# Replacements in a minibinder against a YdeI/OmpD-associated protein

The target was a bacterial bacteriocin-protection protein of the YdeI/OmpD-associated family.

Target sequence: MQKKYFRSNSEWEKWLEQNHDKEKELFLLYYKKHTGKPCISYDDSVKTALCYGWIDGLINRIDDECYTRRFTPRNAKSIWSESNKKRVAELLKEGKMKPQGLKLVEAAKQNGIWKKGYSHLKISHEVSDQFKTALNQNTDAKTFFDSLATNHKNQFTAWINMAKRDETKEKRISESIQLLKSGKKLGLK

Starting binder sequence: MELTAKELFEQVKQYIEEYYGESGKAEDFLLFPSDDGDKVYLYYNGIQREIVDDESLMDFLEEVL

In silico complex, binder last:
Amino acid sequence: MQKKYFRSNSEWEKWLEQNHDKEKELFLLYYKKHTGKPCISYDDSVKTALCYGWIDGLINRIDDECYTRRFTPRNAKSIWSESNKKRVAELLKEGKMKPQGLKLVEAAKQNGIWKKGYSHLKISHEVSDQFKTALNQNTDAKTFFDSLATNHKNQFTAWINMAKRDETKEKRISESIQLLKSGKKLGLK
Amino acid sequence: MELTAKELFEQVKQYIEEYYGESGKAEDFLLFPSDDGDKVYLYYNGIQREIVDDESLMDFLEEVL
């Protein structure tokens, strides 16, 4: 696992220029704002990577001062985020895209991946009659549910209303009542 | 390379717990699988997205935070 700190975006670009076709990953080190240490902005680091056909990954926390992001060559079949399409548009306008980055953008346009978006689900947050009945039969669950902030109420209603099958919906309602009786929020499961 | 939905679910969960757990903000996220278990959904404050990779997760987080 290779980890590197660069003081400036030009140093990051120099590494990519020399290594984008030889290396399979790099963990880019960032210092948090409170340290006052020089650090490439996230947006600049991603834009520079896109020029060379690379993409960022998730943050890996190290400590209170720093974290890393894993950068890798982009998979030609990966869907492009709207944020990264906007970054590409900016880079093209600025004349900064390199042949390696352009090749991936052109391939995505040619094979239809560029037009493809991530799925968006339309979710009702309405308390269904079925859930309302279950709440009314369980006073402790109803009391706690009614005390929740809107966003936490909406977690339960969204989860229940997302169920396609009646069997799954019934199960999610039952689980919701048990959590609510125990004074628990839904959260990360 | 591509992850199974189960592997992706666990990675997203670990990320949100690690990065947002101390602030208490992790509880504002809802993470759940599709009925068939083949997809991963992330919900925050009335907005939801299918998560398929790191890029889709980061795009969502940039949108909602």

Every structure and change in binding described here was predicted, not measured.

## Glutamate 50 to alanine

Replacing glutamate 50 with alanine was predicted to be detrimental to binding. In the binder's third strand, Glu50 had rested against target Ser119 and shared a backbone hydrogen bond with it, whereas alanine made no lasting contact. Alanine has the same backbone groups, so the longer side chain may have helped position the strand. The starting design remained the parent sequence.

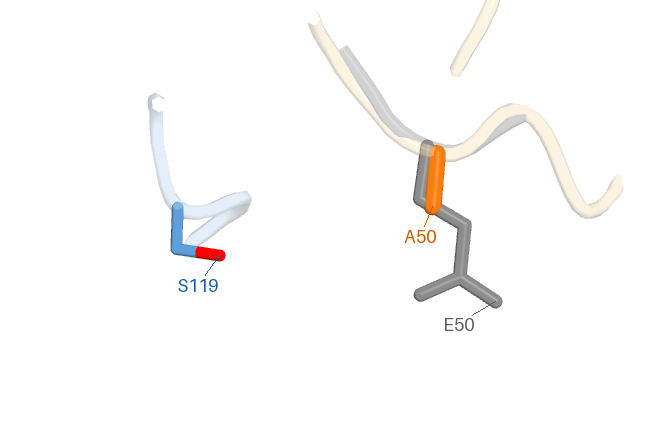
Glutamate 50 to alanine beside target Ser119, with the old side chain gray, the new one orange and the target blue. Dashes in these pictures mark polar contacts in a single prediction; some don't hold up in repeat predictions, and the text doesn't count them.

## Proline 33 to leucine

Following the change of proline 33 to leucine, the binder was expected to bind far more tightly. Pro33, in the first strand, had only grazed target Arg172, but the leucine backbone hydrogen-bonded to it. Nearby, binder Leu31 gained a backbone hydrogen bond with target Gly187, and binder Asp35 gained bonds to target Arg165 and Thr168.

Proline restricts backbone geometry and often distorts strands, so removing it probably let this whole segment settle against the target. This mutant became the parent sequence.

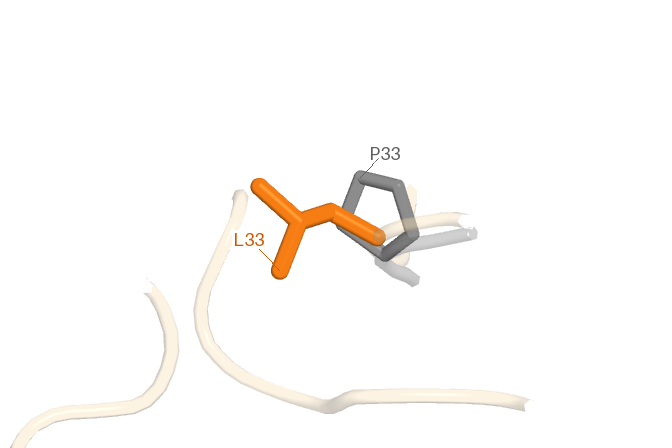
Proline 33 to leucine, with no target residue close enough to be drawn.

## Aspartate 35 to serine

Predicted binding strength for the aspartate 35 to serine mutant was lower than for the parent sequence. From its loop, Asp35 had touched target Ala163 and hydrogen-bonded to Thr168 and the backbone of Lys164 and Arg165. Serine merely brushed target Thr168 and Arg172. A short, neutral side chain apparently could not replace a carboxylate that accepts several hydrogen bonds at once, and aspartate was kept.

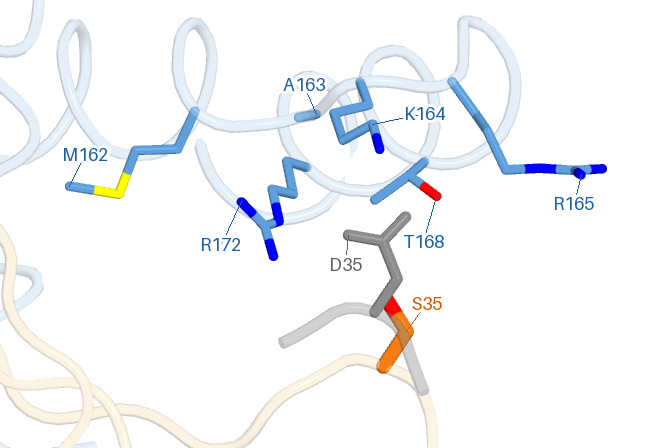
Aspartate 35 to serine near target Ala163, Lys164, Arg165, Thr168 and Arg172.

## Phenylalanine 32 to aspartate

With phenylalanine 32 changed to aspartate, the binder underperformed the parent sequence in the prediction. This first-strand ring had lain against target Trp159 and Met162. Aspartate still reached the methionine and formed a salt bridge with target Arg172, but it lost the tryptophan, and binder Leu31 lost its hold on target Gly187 and Leu188. The new charge pair seemingly did not repay the lost hydrophobic packing, so phenylalanine stayed.

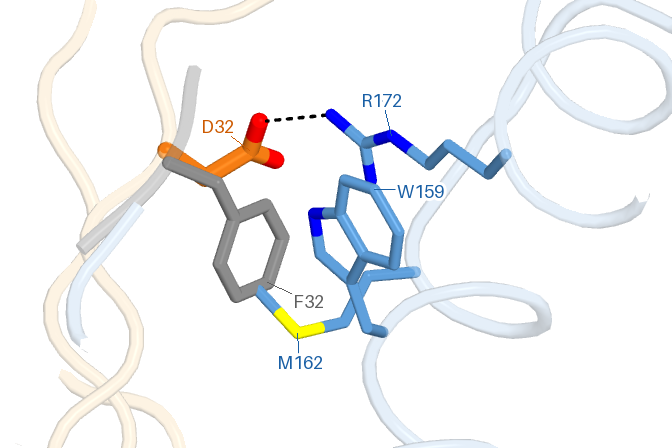
Phenylalanine 32 to aspartate with target Trp159, Met162 and Arg172.

## Tyrosine 15 to phenylalanine

When tyrosine 15 to phenylalanine was tried, modelled binding dropped. In the first helix, Tyr15 had covered target Leu58 and Ile59, while phenylalanine reached only Ile59. The two side chains differ by just a hydroxyl, which may have extended the contact surface or oriented the ring. The replacement was discarded.

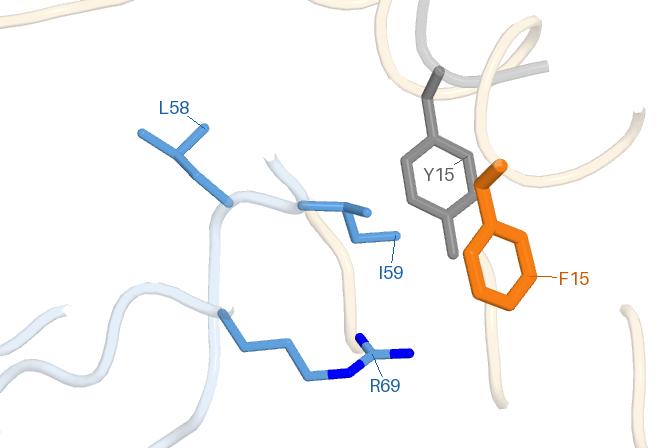
Tyrosine 15 to phenylalanine beside target Leu58, Ile59 and Arg69.

## Aspartate 54 to leucine

As far as predicted binding went, aspartate 54 to leucine was neutral. Both residues, in the second helix, sat against target Gly57 and Leu58, although binder Leu57 lost its contact with target Leu58 in the mutant. The more hydrophobic side chain found no new partner, and the parent sequence was retained.

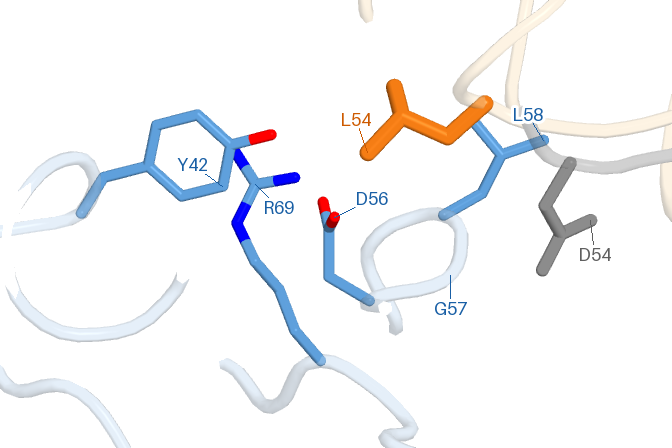
Aspartate 54 to leucine among target Tyr42, Asp56, Gly57, Leu58 and Arg69.

## Aspartate 54 to glutamate

After aspartate 54 was changed to glutamate, the binder was expected to bind about as tightly as the parent sequence. Glutamate preserved the charge and the contact with target Leu58 but no longer touched Gly57. That lost contact seemed to matter little, and the replacement was not adopted.

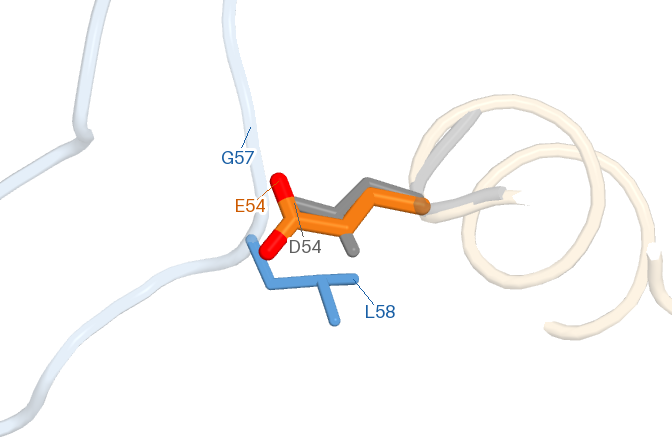
Aspartate 54 to glutamate next to target Gly57 and Leu58.

## Leucine 31 to aspartate

Computed binding for the leucine 31 to aspartate mutant was weaker than for the parent sequence. In the first strand, Leu31 had leaned on target Leu188 and paired its backbone with Gly187. Aspartate kept the Leu188 contact but lost that pairing, bonding instead to the backbone of target Lys189. Binder Lys13 and Phe29 also gained hydrogen bonds to this end of the target. These gains probably did not offset the lost pairing and the cost of a charge beside a nonpolar side chain. Leucine was kept.

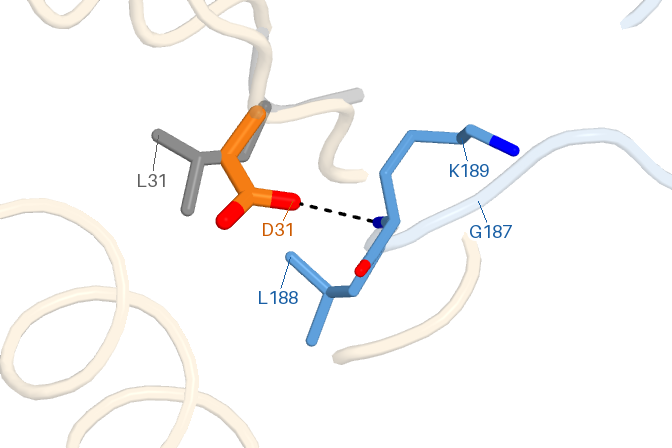
Leucine 31 to aspartate alongside target Gly187, Leu188 and Lys189.

## Lysine 13 to leucine

With lysine 13 to leucine in place, the binder fell short of the parent sequence in predicted binding. Either side chain at this first-helix position touched target Leu188, so the local contact did not explain the result. The effect may have been indirect: binder Leu31 and Asp35 lost hydrogen bonds to target Gly187 and Thr168, respectively, though binder Arg49 gained one to target Ser119. Lysine stayed.

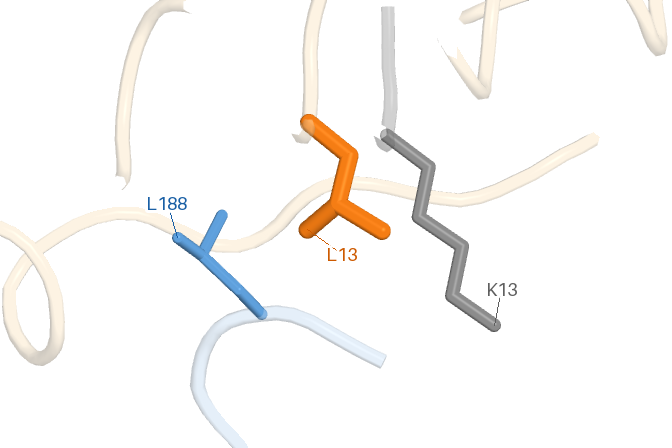
Lysine 13 to leucine beside target Leu188.

## Leucine 57 to lysine

On changing leucine 57 to lysine, computed binding fell. From the second helix, Leu57 had nestled against target Leu58, which lysine scarcely reached. Two leucines can shield each other from water, whereas a charged lysine tip prefers to remain solvated, which plausibly explained the loss. The mutant was set aside.

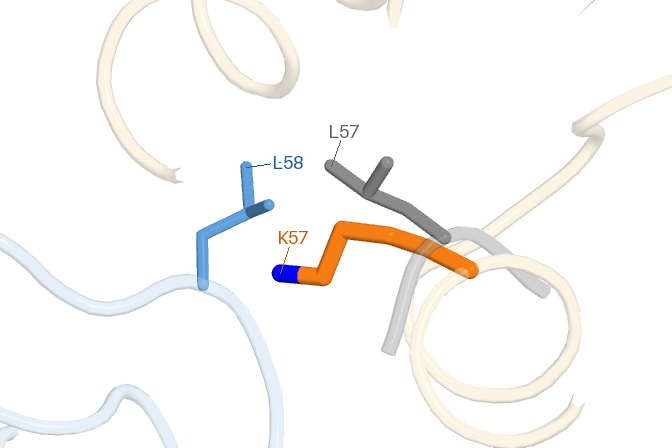
Leucine 57 to lysine near target Leu58.

## Aspartate 28 to glycine

For binding to the target, aspartate 28 to glycine was predicted to be harmful. This loop aspartate had hydrogen-bonded to target His152 through its side chain, and to Asn151 and Gln155 through its backbone. Glycine kept only the Gln155 bond, and binder Leu30, Leu33 and Asp35 also gave up contacts. Besides removing the carboxylate, glycine may have loosened the loop leading into the first strand. Aspartate was retained.

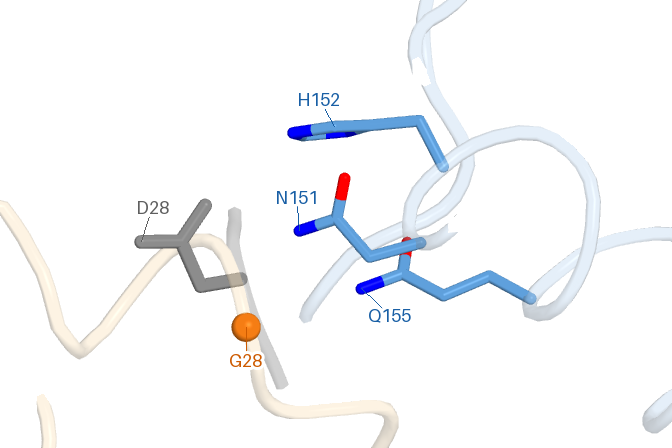
Aspartate 28 to glycine with target Asn151, His152 and Gln155.

## Tyrosine 19 to asparagine

Following the replacement of tyrosine 19 with asparagine, the binder was expected to bind far less tightly. Tyr19, in the first helix, had rested on target Ile59, while asparagine made a backbone hydrogen bond to target Lys33 instead. The binder's pose shifted: its Tyr15 left target Leu58, its Lys13 and Ile16 left target Leu188, and its Leu3 and Phe9 took over those respective partners. The aromatic ring therefore seemed to help seat the whole helix, and the parent sequence stood.

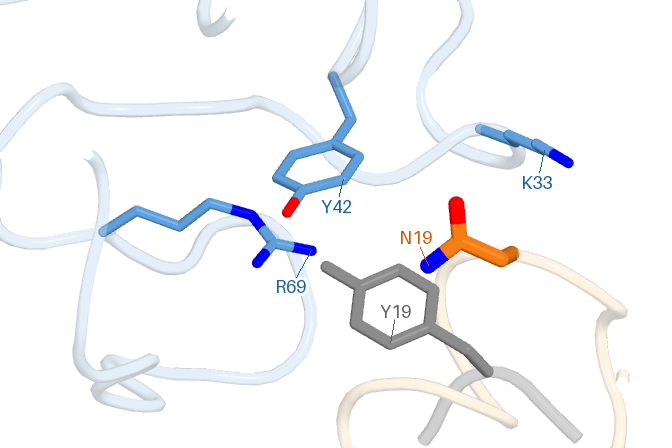
Tyrosine 19 to asparagine, with the old binder laid onto the new pose, near target Lys33, Tyr42 and Arg69.

## Aspartate 54 to valine

Modelled binding strength for the aspartate 54 to valine mutant was roughly level with the parent sequence. Valine touched target Gly57 and Leu58 just as aspartate had. With leucine and glutamate also tolerated, this helix position appeared largely indifferent to the choice between acidic and aliphatic side chains. Aspartate remained.

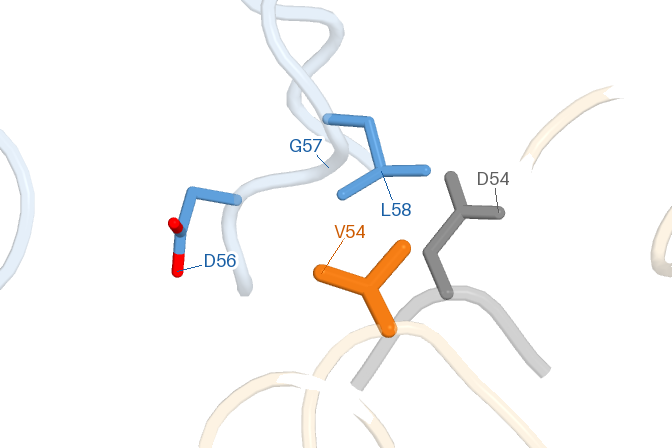
Aspartate 54 to valine beside target Asp56, Gly57 and Leu58.

## Glutamine 48 to alanine

With glutamine 48 changed to alanine, the binder outperformed the parent sequence in predicted binding. In the third strand, Gln48 had paired its backbone with target Leu121 and lain against Leu121 and Met162. Alanine preserved both interactions with Leu121 and exchanged Met162 for target Ile123, while binder Asp28 gained a side-chain hydrogen bond to target Asn151. A methyl group probably suited these nonpolar neighbors better than a long polar side chain. The replacement was carried forward.

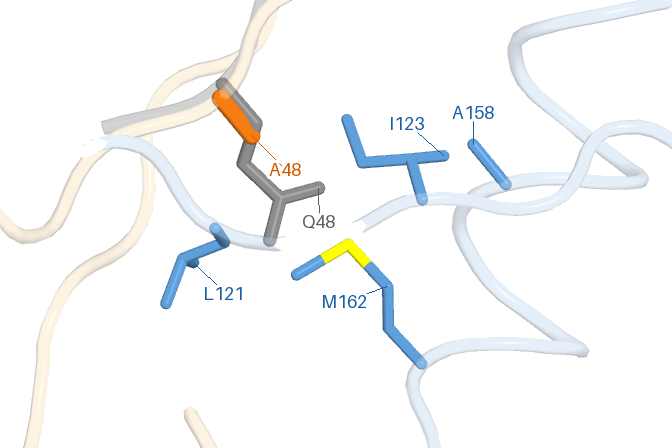
Glutamine 48 to alanine among target Leu121, Ile123, Ala158 and Met162.

## Leucine 30 to phenylalanine

When leucine 30 to phenylalanine was tried, predicted binding declined. In the first strand, Leu30 had fitted against target Gln155, Trp159 and Leu186. Phenylalanine kept these partners and added target Gly187, and binder Asp35 gained a salt bridge with target Arg172. The contacts did not account for the decline, although the larger, stiffer ring may have crowded the site. Leucine was kept.

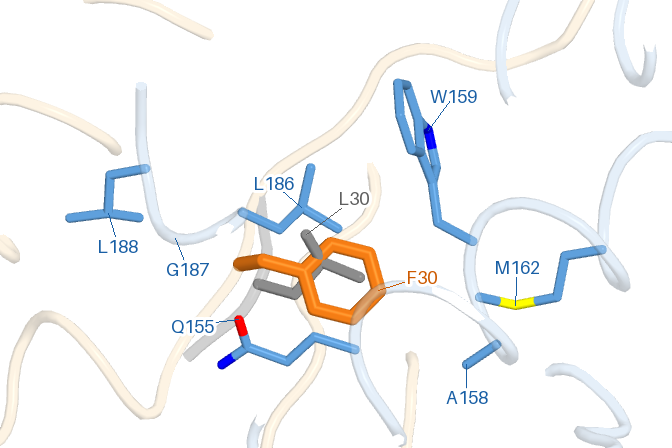
Leucine 30 to phenylalanine amid target Gln155, Trp159, Leu186 and Gly187.

## The resulting design and the target's preferences

The best design combined proline 33 to leucine with glutamine 48 to alanine. It had a confidently modelled interface and was predicted to bind far better than the starting binder.

Final sequence: MELTAKELFEQVKQYIEEYYGESGKAEDFLLFLSDDGDKVYLYYNGIAREIVDDESLMDFLEEVL

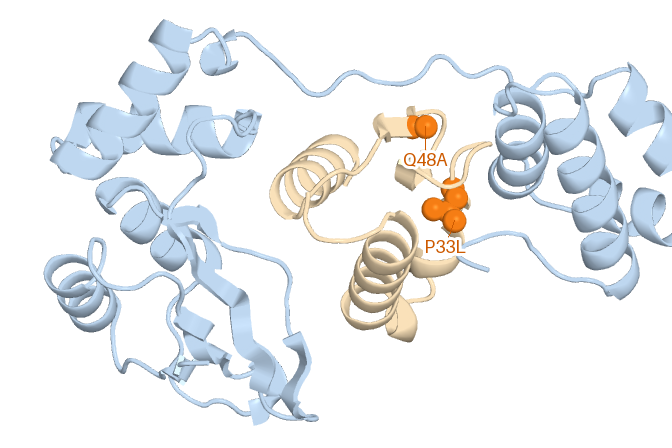
The whole final complex, with the target pale blue, the binder pale orange and the side chains of binder Leu33 and Ala48 as orange spheres.

The predictions favored a nonpolar first strand in the binder, with Leu30 and Phe32 against target Trp159, Leu31 along target Gly187 and Leu188, and leucine rather than proline at position 33. On either side they favored hydrogen-bonding aspartates, binder Asp28 at target His152 and binder Asp35 at target Lys164, Arg165 and Thr168. In the third strand, alanine was preferred at position 48, facing target Leu121 and Ile123, but not at position 50.

Target Leu58 and Ile59 were best served by binder tyrosines at 15 and 19 and leucine at 57. Binder position 54 tolerated every replacement tried, while position 13 did better with lysine than leucine. The predictions argued against putting charges at hydrophobic contacts, shortening the loop aspartates, enlarging binder Leu30 to a ring and, most strongly, trading binder Tyr19 for a small polar residue.